The target is a bacterial Roadblock/LAMTOR2 domain-containing protein.

Target sequence: MYDEVHEILYELDRSKGVLGSLVVSEDGMLIASDLKVDMDEEVVAALGATIVRRFREALSRIGGDPFIEGFIEASGGNLLFSQAGPNVLIVLTERGINIGFARLKIEEARRKIEEVLK

Starting nanobody, numbered sequentially along the chain: QVQLVESGGGLAKPGGSLRLSCVATGTTYSIFASGWYRQAPGKDRELVAEISRRGKINYADSVKGRFTISRDDAKNAVYLQMSDLKSEDTAVYYCNIYFIIPRRSGSVSRPYWGQGTRVTVSS

This is the structural model for those sequences.
């Protein structure tokens, strides 16, 4: 039962310009989502997990540290990825959002998710 | 399949009271969060009141102290008690309910909206 995770996502997604969020396991399985747009949550989870795996692979090849967070900016919006224990918090935002403020809200959510899913 | 049915709107005088009801049918999913929004002619839709599954309540400043939101989880119902009505409360009122829907893995929260019920406050 992921009621507390859904509360965390609900509050995060109230931030201006946030289109939704989801928590995905390291295997790409959906744990919880709150998307304000009409998108297939399981597809988004699988794509997000694939992106994170590719970042981890690249970091390993150059001897880098473990993945912590990622940011993709595109003309239609942004994708933000944040490691929460073994899971990944993925946030979708509108273009032009205050990225600094969004990252603060995402870090708050990440900490809470990591604690709840410990 | 999921339908939200609002009722309780209508005509009221300033200082009067109305009670709005919203009942969800066509589902066995749990209500996660619910609220009432309103839209006056020529204005954007605005939050009036909301209540979370754990009972946390938030009101718009313009209705605080006059409106009370409540819910009945056994009936999948959400209510808005409106007191001390003012002309500026005139609007179409919409029920919004988020359900938690199980998926093959995990779950999703998904909002549903009612068709709206009209509230008119005039002397």
């Amino acid at each position: 039962m992921y009621d507390e995770v859904h509360e965390i996502l609900y509050e995060l997604d109230r931030s201006k310009g946030v289109l939704g969020s989801l928590v995905v396991s390291e295997d790409g399985m959906l744990i919880a989502s709150d998307l304000k747009v009409d998108m297939d949550e399981e597809v988004v989870a699988a794509l997000g997990a694939t992106i994170v795996r590719r970042f981890r692979e690249a970091l390993s090849r150059i001897g880098g540290d473990p993945f912590i967070e990622g940011f993709i900016e595109a003309s239609g919006g942004n994708l933000l990825f944040s490691q929460a224990g073994p899971n990944v918090l993925i946030v979708l935002t509108e273009r032009g959002i205050n990225i600094g403020f969004a990252r603060l809200k995402i870090e708050e959510a990440r900490r809470k998710i990591e604690e709840v899913l410990k | 399949q999921v339908q939200l049915v609002e009722s309780g709107g209508g005509l009221a005088k300033p200082g009067g009271s109305l009670r709005l009801s919203c009942v969800a049918t066509g589902t066995t999913y749990s209500i996660f969060a619910s609220g009432w929004y309103r839209q006056a002619p020529g204005k954007d839709r605005e939050l009036v009141a909301e209540i979370s599954r754990r009972g946390k309540i938030n009101y718009a400043d313009s209705v605080k102290g006059r409106f009370t939101i409540s819910r009945d989880d056994a009936k999948n119902a959400v209510y808005l008690q409106m007191s001390d009505l003012k002309s500026e409360d005139t609007a179409v009122y919409y029920c919004n309910i988020y359900f938690i829907i199980p998926r093959r893995s995990g779950s999703v929260s998904r909002p549903y909206w009612g068709q709206g019920t009209r509230v008119t406050v005039s002397s």

All structures and changes in binding described here are computed predictions, and none has been measured.

## Trial 1: V108H/R110K

The CDR3 pair V108H/R110K ranks worse than the starting design. Binder His108 keeps valine's packing against target Glu41, adds packing against target Leu35 and hydrogen bonds to target Ser33. However, binder Arg110 had a salt bridge to that glutamate, and lysine finds no lasting partner. Losing the bridge may outweigh the gains here and elsewhere, though neither mutation is tested alone.

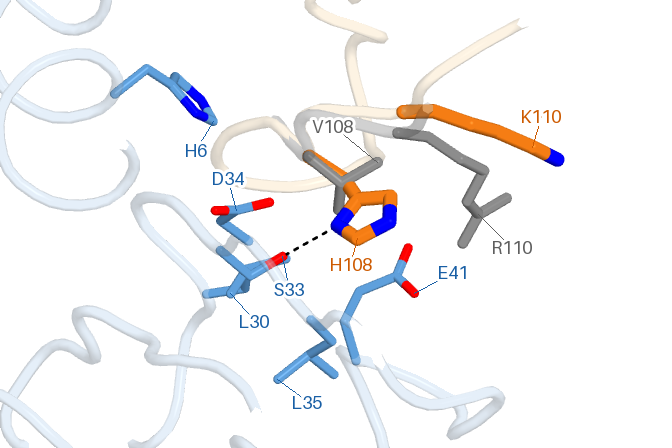
V108H/R110K near target Ser33, Leu35 and Glu41, with old side chains gray, new ones orange and target residues blue. In every panel, a dashed line is a polar contact in that particular model; the text counts only contacts that most of the models share.

## Trial 2: R54N/G106Y

Predicted affinity is lower with R54N/G106Y. In CDR2, neutral Asn54 gives up arginine's salt bridge to target Glu7. In CDR3, Tyr106 reaches target Leu30, Ile31, Glu41 and Glu42, but binder positions 105 and 106 both lose their hydrogen bonds to the target's Leu30 backbone. Either mutation could be responsible.

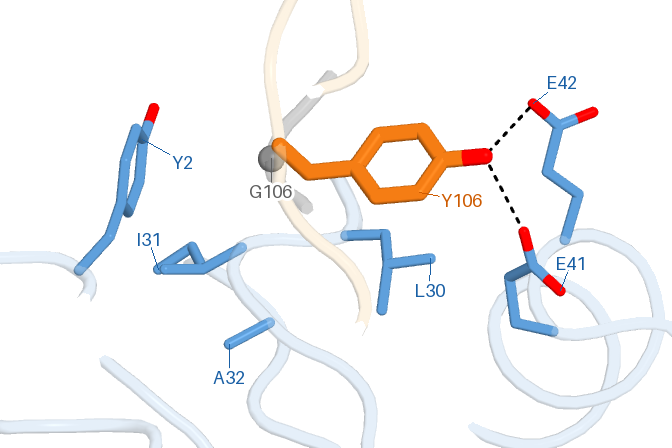
G106Y with target Leu30, Ile31, Glu41 and Glu42.

## Trial 3: R104K/S105I

The calculation disfavors R104K/S105I in CDR3. Binder Arg104 only grazed target Glu42, so lysine has little contact to lose. Binder Ile105 rests against target Met29 as serine did, but has no hydroxyl to offer the target's Leu30 backbone. Among other shifts, the neighboring backbone bond from binder Gly106 also disappears.

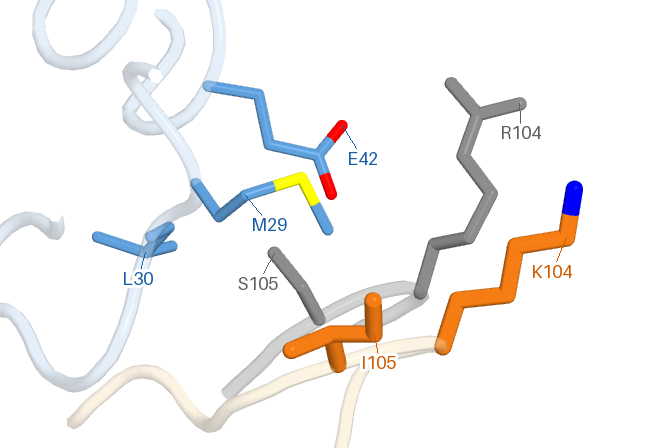
R104K/S105I beside target Met29, Leu30 and Glu42.

## Trial 4: S105R

With S105R alone, the modelled interaction gets weaker. Arginine preserves the packing against target Met29, yet the hydrogen bonds from binder positions 105 and 106 to target Leu30 are again lost. This suggests that the small serine both binds the target strand and helps align the next residue with it.

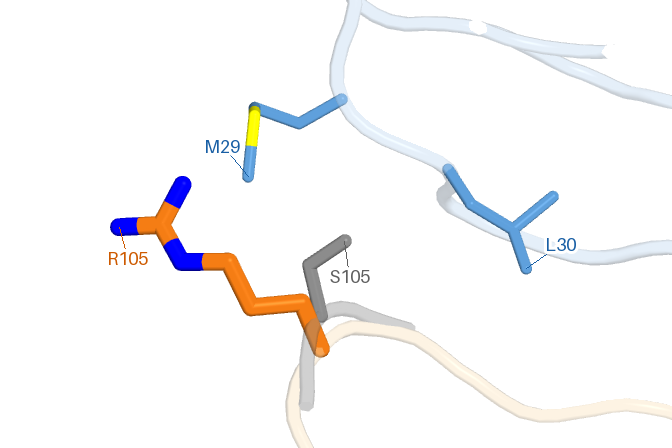
S105R next to target Met29 and Leu30.

## Trial 5: S109R

S109R, further along CDR3, ranks far worse. Binder Ser109 hydrogen bonded to target Asp34 and to the backbone of target Ser33. The arginine variant cannot be placed reliably, so its contacts are unknown. A positive charge near aspartate looks appealing, but the long side chain may not fit where the backbones meet.

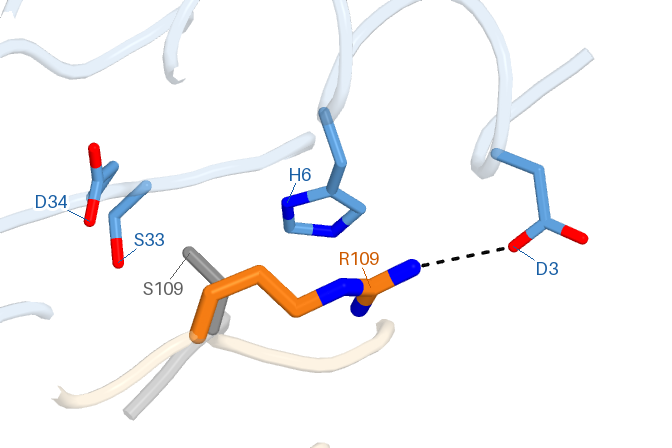
S109R in the vicinity of target His6, Ser33 and Asp34.

## Trial 6: S109T

Predicted affinity is higher with S109T, which replaces the starting sequence as the best design so far. Binder Thr109 retains serine's hydrogen bonds to target Ser33 and Asp34 and adds packing against His6 on a target helix. Threonine keeps the hydroxyl and adds just a methyl group, which plausibly fills a little space without disturbing the backbone pairing.

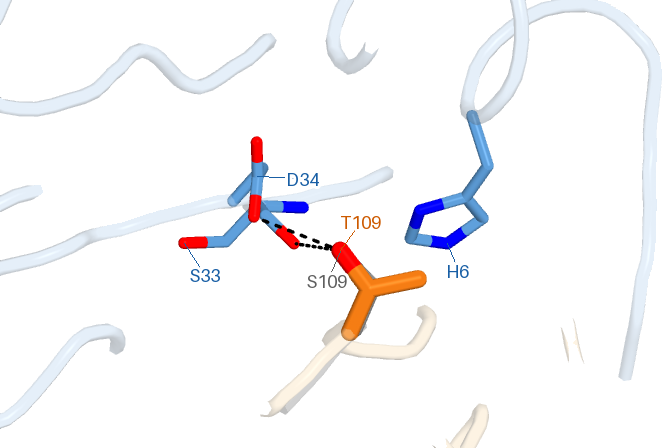
S109T with target His6, Ser33 and Asp34.

## Trial 7: G106W

Added to the S109T design, G106W is strongly disfavored by the calculation. Binder Gly106 made a main-chain hydrogen bond with target Leu30, and the tryptophan variant yields no trustworthy bound structure. As with tyrosine earlier, the loop may need glycine's small size or backbone freedom to make that bond.

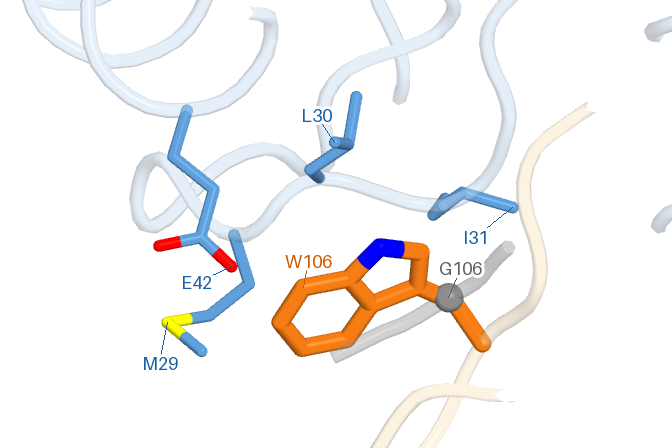
G106W near target Met29, Leu30, Ile31 and Glu42.

## Trial 8: Y98L

Y98L in CDR3 leaves predicted affinity about the same and is not kept. Binder Leu98 lies against target Tyr10 just as tyrosine did, so this contact does not appear to require an aromatic ring on the binder's side.

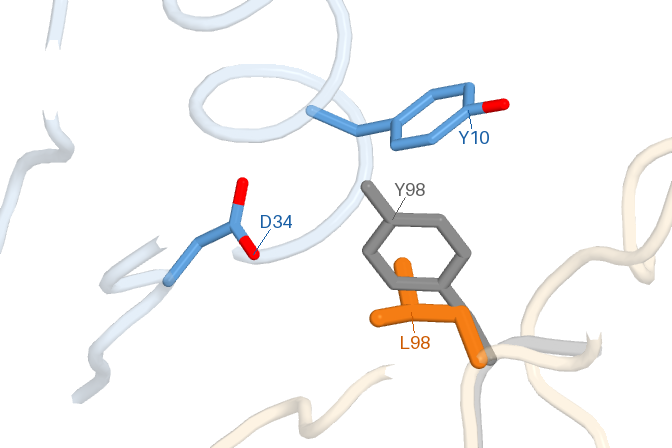
Y98L alongside target Tyr10 and Asp34.

## Trial 9: S52D/S107D

S52D/S107D is far inferior by the score. Ser52 in CDR2 had no persistent target contact, whereas Ser107 in CDR3 hydrogen bonded to target His6 and paired with the backbone of target Ile31 and Ser33. No dependable pose emerges for the variant. A carboxylate in the closely engaged position 107 is the likelier problem, but the pair does not isolate it.

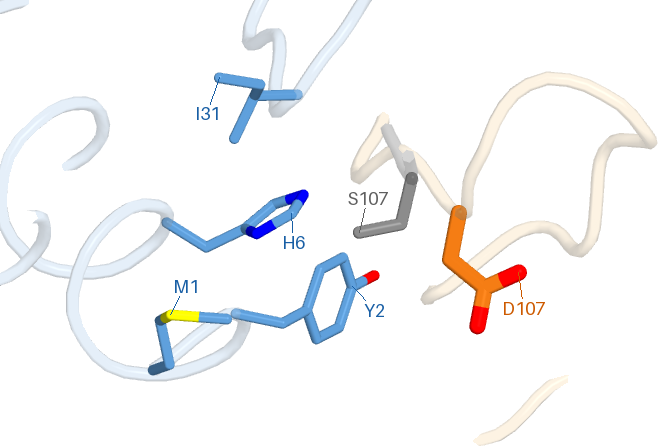
S107D with target Tyr2, His6 and Ile31.

## Trial 10: E50P

The modelled interaction gets much weaker with E50P in CDR2. Binder Glu50 hydrogen bonded to target Tyr10 and formed a salt bridge with target Arg14. Proline does neither, and binder Ile100 also loses its packing against target His6. The missing carboxylate probably matters, although proline could distort the binder's backbone too.

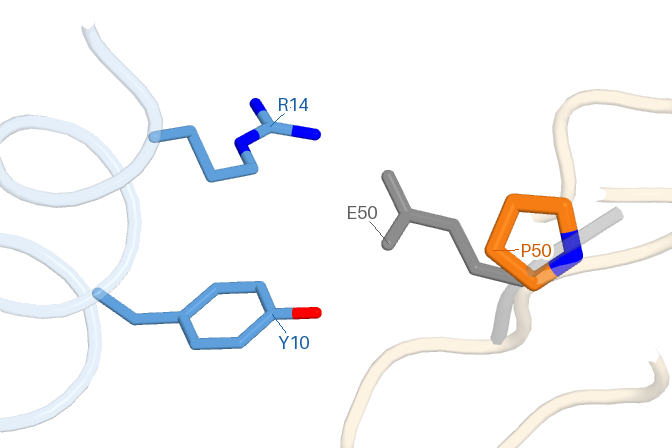
E50P facing target Tyr10 and Arg14.

## Trial 11: R104Q/S105R

R104Q/S105R ranks worse than the best design so far. Binder Gln104 loses arginine's faint contact with target Glu42. Binder Arg105 behaves as it did alone, staying against target Met29 while both hydrogen bonds to target Leu30 vanish. Replacing the serine may therefore be enough to explain the result.

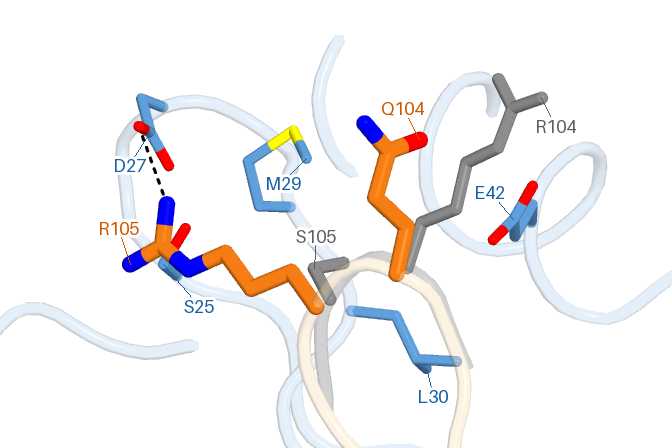
R104Q/S105R near target Met29, Leu30 and Glu42.

## Trial 12: S107T/V108R

Predicted affinity is much lower for S107T/V108R. Binder Thr107 keeps serine's hydrogen bonds and adds packing against target His6. Binder Arg108 packs where valine did and forms a salt bridge with target Glu41, while binder Arg110 loses its own. The arginines may compete for one carboxylate, but that exchange does not clearly account for so large a drop.

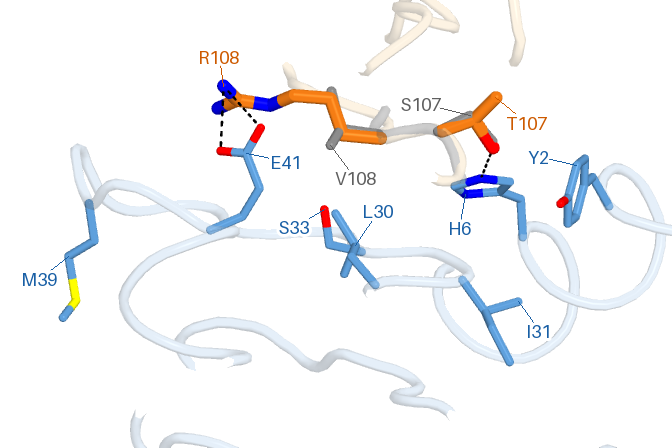
S107T/V108R among target His6, Ile31, Ser33 and Glu41.

## Trial 13: F32L

The CDR1 mutation F32L is favored by the calculation and joins S109T in the best design so far. Leucine touches the same target helix residues as phenylalanine: His6, Glu7 and Tyr10. Binder Arg54, Ile100 and Ser107 gain packing against target Glu4, Asp3 and His6, respectively. Meanwhile, binder Thr109 loses its packing against target His6 and its side-chain hydrogen bonds to target Ser33 and Asp34. The smaller leucine may let the binder settle better against the helix, enough to offset those losses.

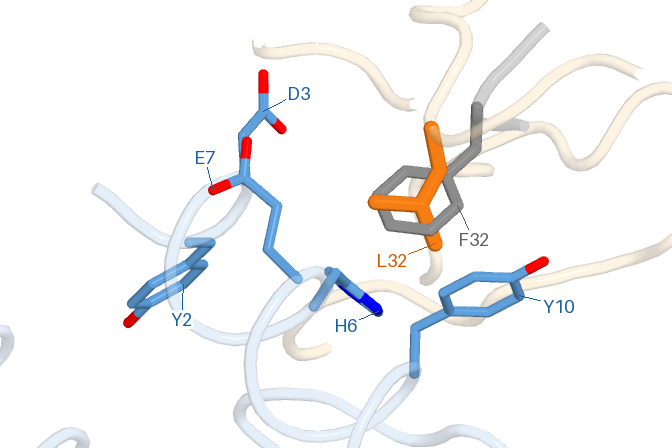
F32L against target His6, Glu7 and Tyr10.

## Trial 14: A33V/Y98H

A33V/Y98H ranks better, and both mutations are carried forward. Binder positions 33 in CDR1 and 98 in CDR3 contact target Tyr10 before and after. Valine adds nonpolar bulk while histidine supplies a smaller ring, so together they may fit the tyrosine more snugly. With the contact partners unchanged and neither mutation tried alone, the source of the gain is uncertain.

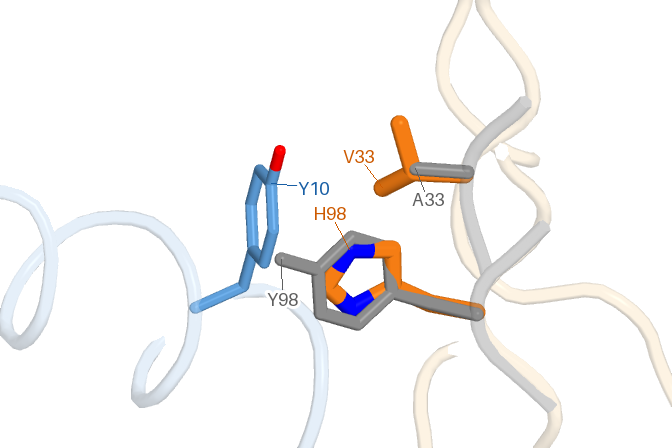
A33V/Y98H around target Tyr10.

## Trial 15: R103S

R103S in CDR3 ranks about level with the best design so far and is not adopted. Binder Arg103's salt bridge to target Glu41 gives way to hydrogen bonds from binder Ser103, Arg104 and Ser105 to target Glu42. The two arrangements seem to be roughly equivalent ways of engaging this acidic patch.

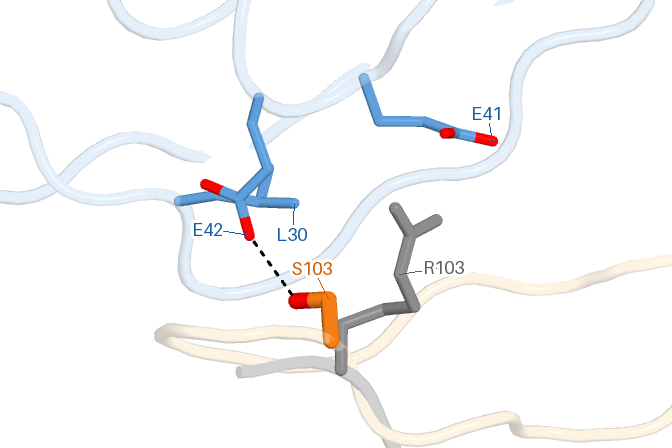
R103S beside target Leu30, Glu41 and Glu42.

## Trial 16: G106S

G106S makes the modelled interaction weaker. Serine packs against target Leu30 and Ile31, but binder positions 105 and 106 lose their hydrogen bonds to the target's Leu30 backbone, and binder Val108 loses contact with target Ser33. Even a small side chain seems to disturb this stretch, which supports a specific need for glycine.

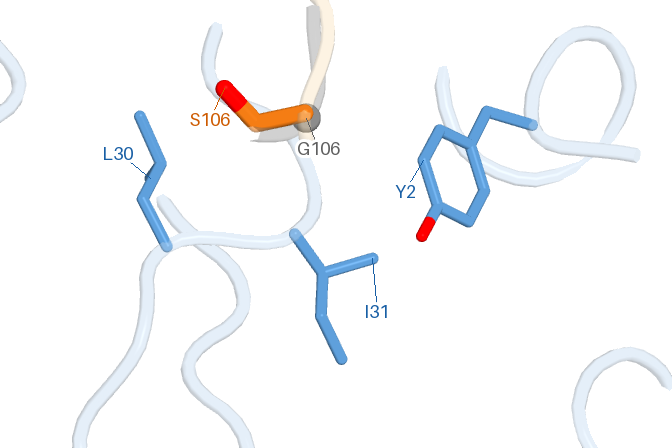
G106S with target Tyr2, Leu30 and Ile31.

## Trial 17: R110P

R110P in CDR3 is far inferior by the score. Binder Arg110 formed a salt bridge with target Glu41, and the variant has no reliable predicted placement. Proline removes the charge and constrains the backbone beside the strand-pairing segment, either of which could contribute.

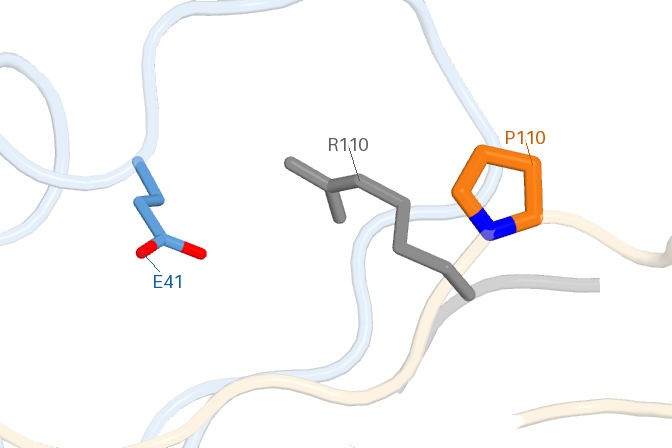
R110P near target Glu41.

## The resulting design

The best design overall is the one from trial 14, carrying F32L/A33V/Y98H/S109T. It ranks far better than the start, and its interface is predicted with confidence.

Final sequence: QVQLVESGGGLAKPGGSLRLSCVATGTTYSILVSGWYRQAPGKDRELVAEISRRGKINYADSVKGRFTISRDDAKNAVYLQMSDLKSEDTAVYYCNIHFIIPRRSGSVTRPYWGQGTRVTVSS

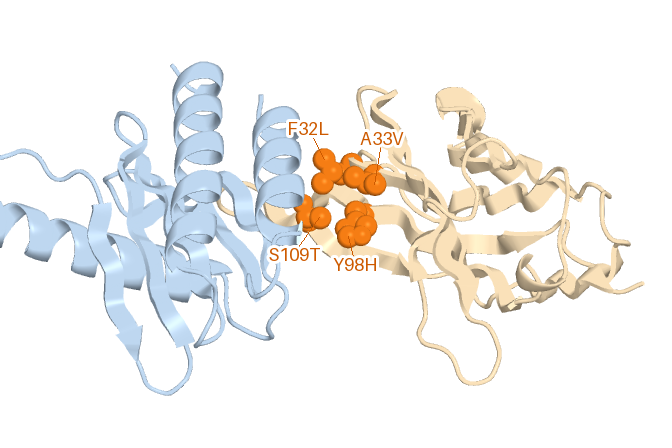
The final complex, with the target pale blue, the binder pale orange and the F32L/A33V/Y98H/S109T side chains as orange spheres.

## What this target wants from a binder

The predictions favor a CDR3 whose backbone pairs with target Leu30, Ile31 and Ser33. On the binder, that means keeping Ser105, Gly106, Ser107 and Val108, with threonine preferred at 109. Along the target helix bearing His6 and Tyr10, they favor moderately sized packing residues: binder Leu32, and Val33 together with His98, supported by Ile100.

Complementary charges surround these contacts. Binder Glu50 meets target Tyr10 and Arg14, binder Arg53 and Arg54 face target Asp3, Glu4 and Glu7, and binder Arg110 pairs with target Glu41. The binder has some latitude at 98, where leucine matches tyrosine, and at 103, where serine matches arginine.

The calculations argue against a side chain at binder position 106, bulky replacements at 105 or 109, and proline at 50 or 110. New charges at 107 or 108 also look risky, though they appear only in paired mutations. Above all, extra side-chain contacts are not favored here when they come at the cost of the hydrogen bonds to the target's Leu30 backbone.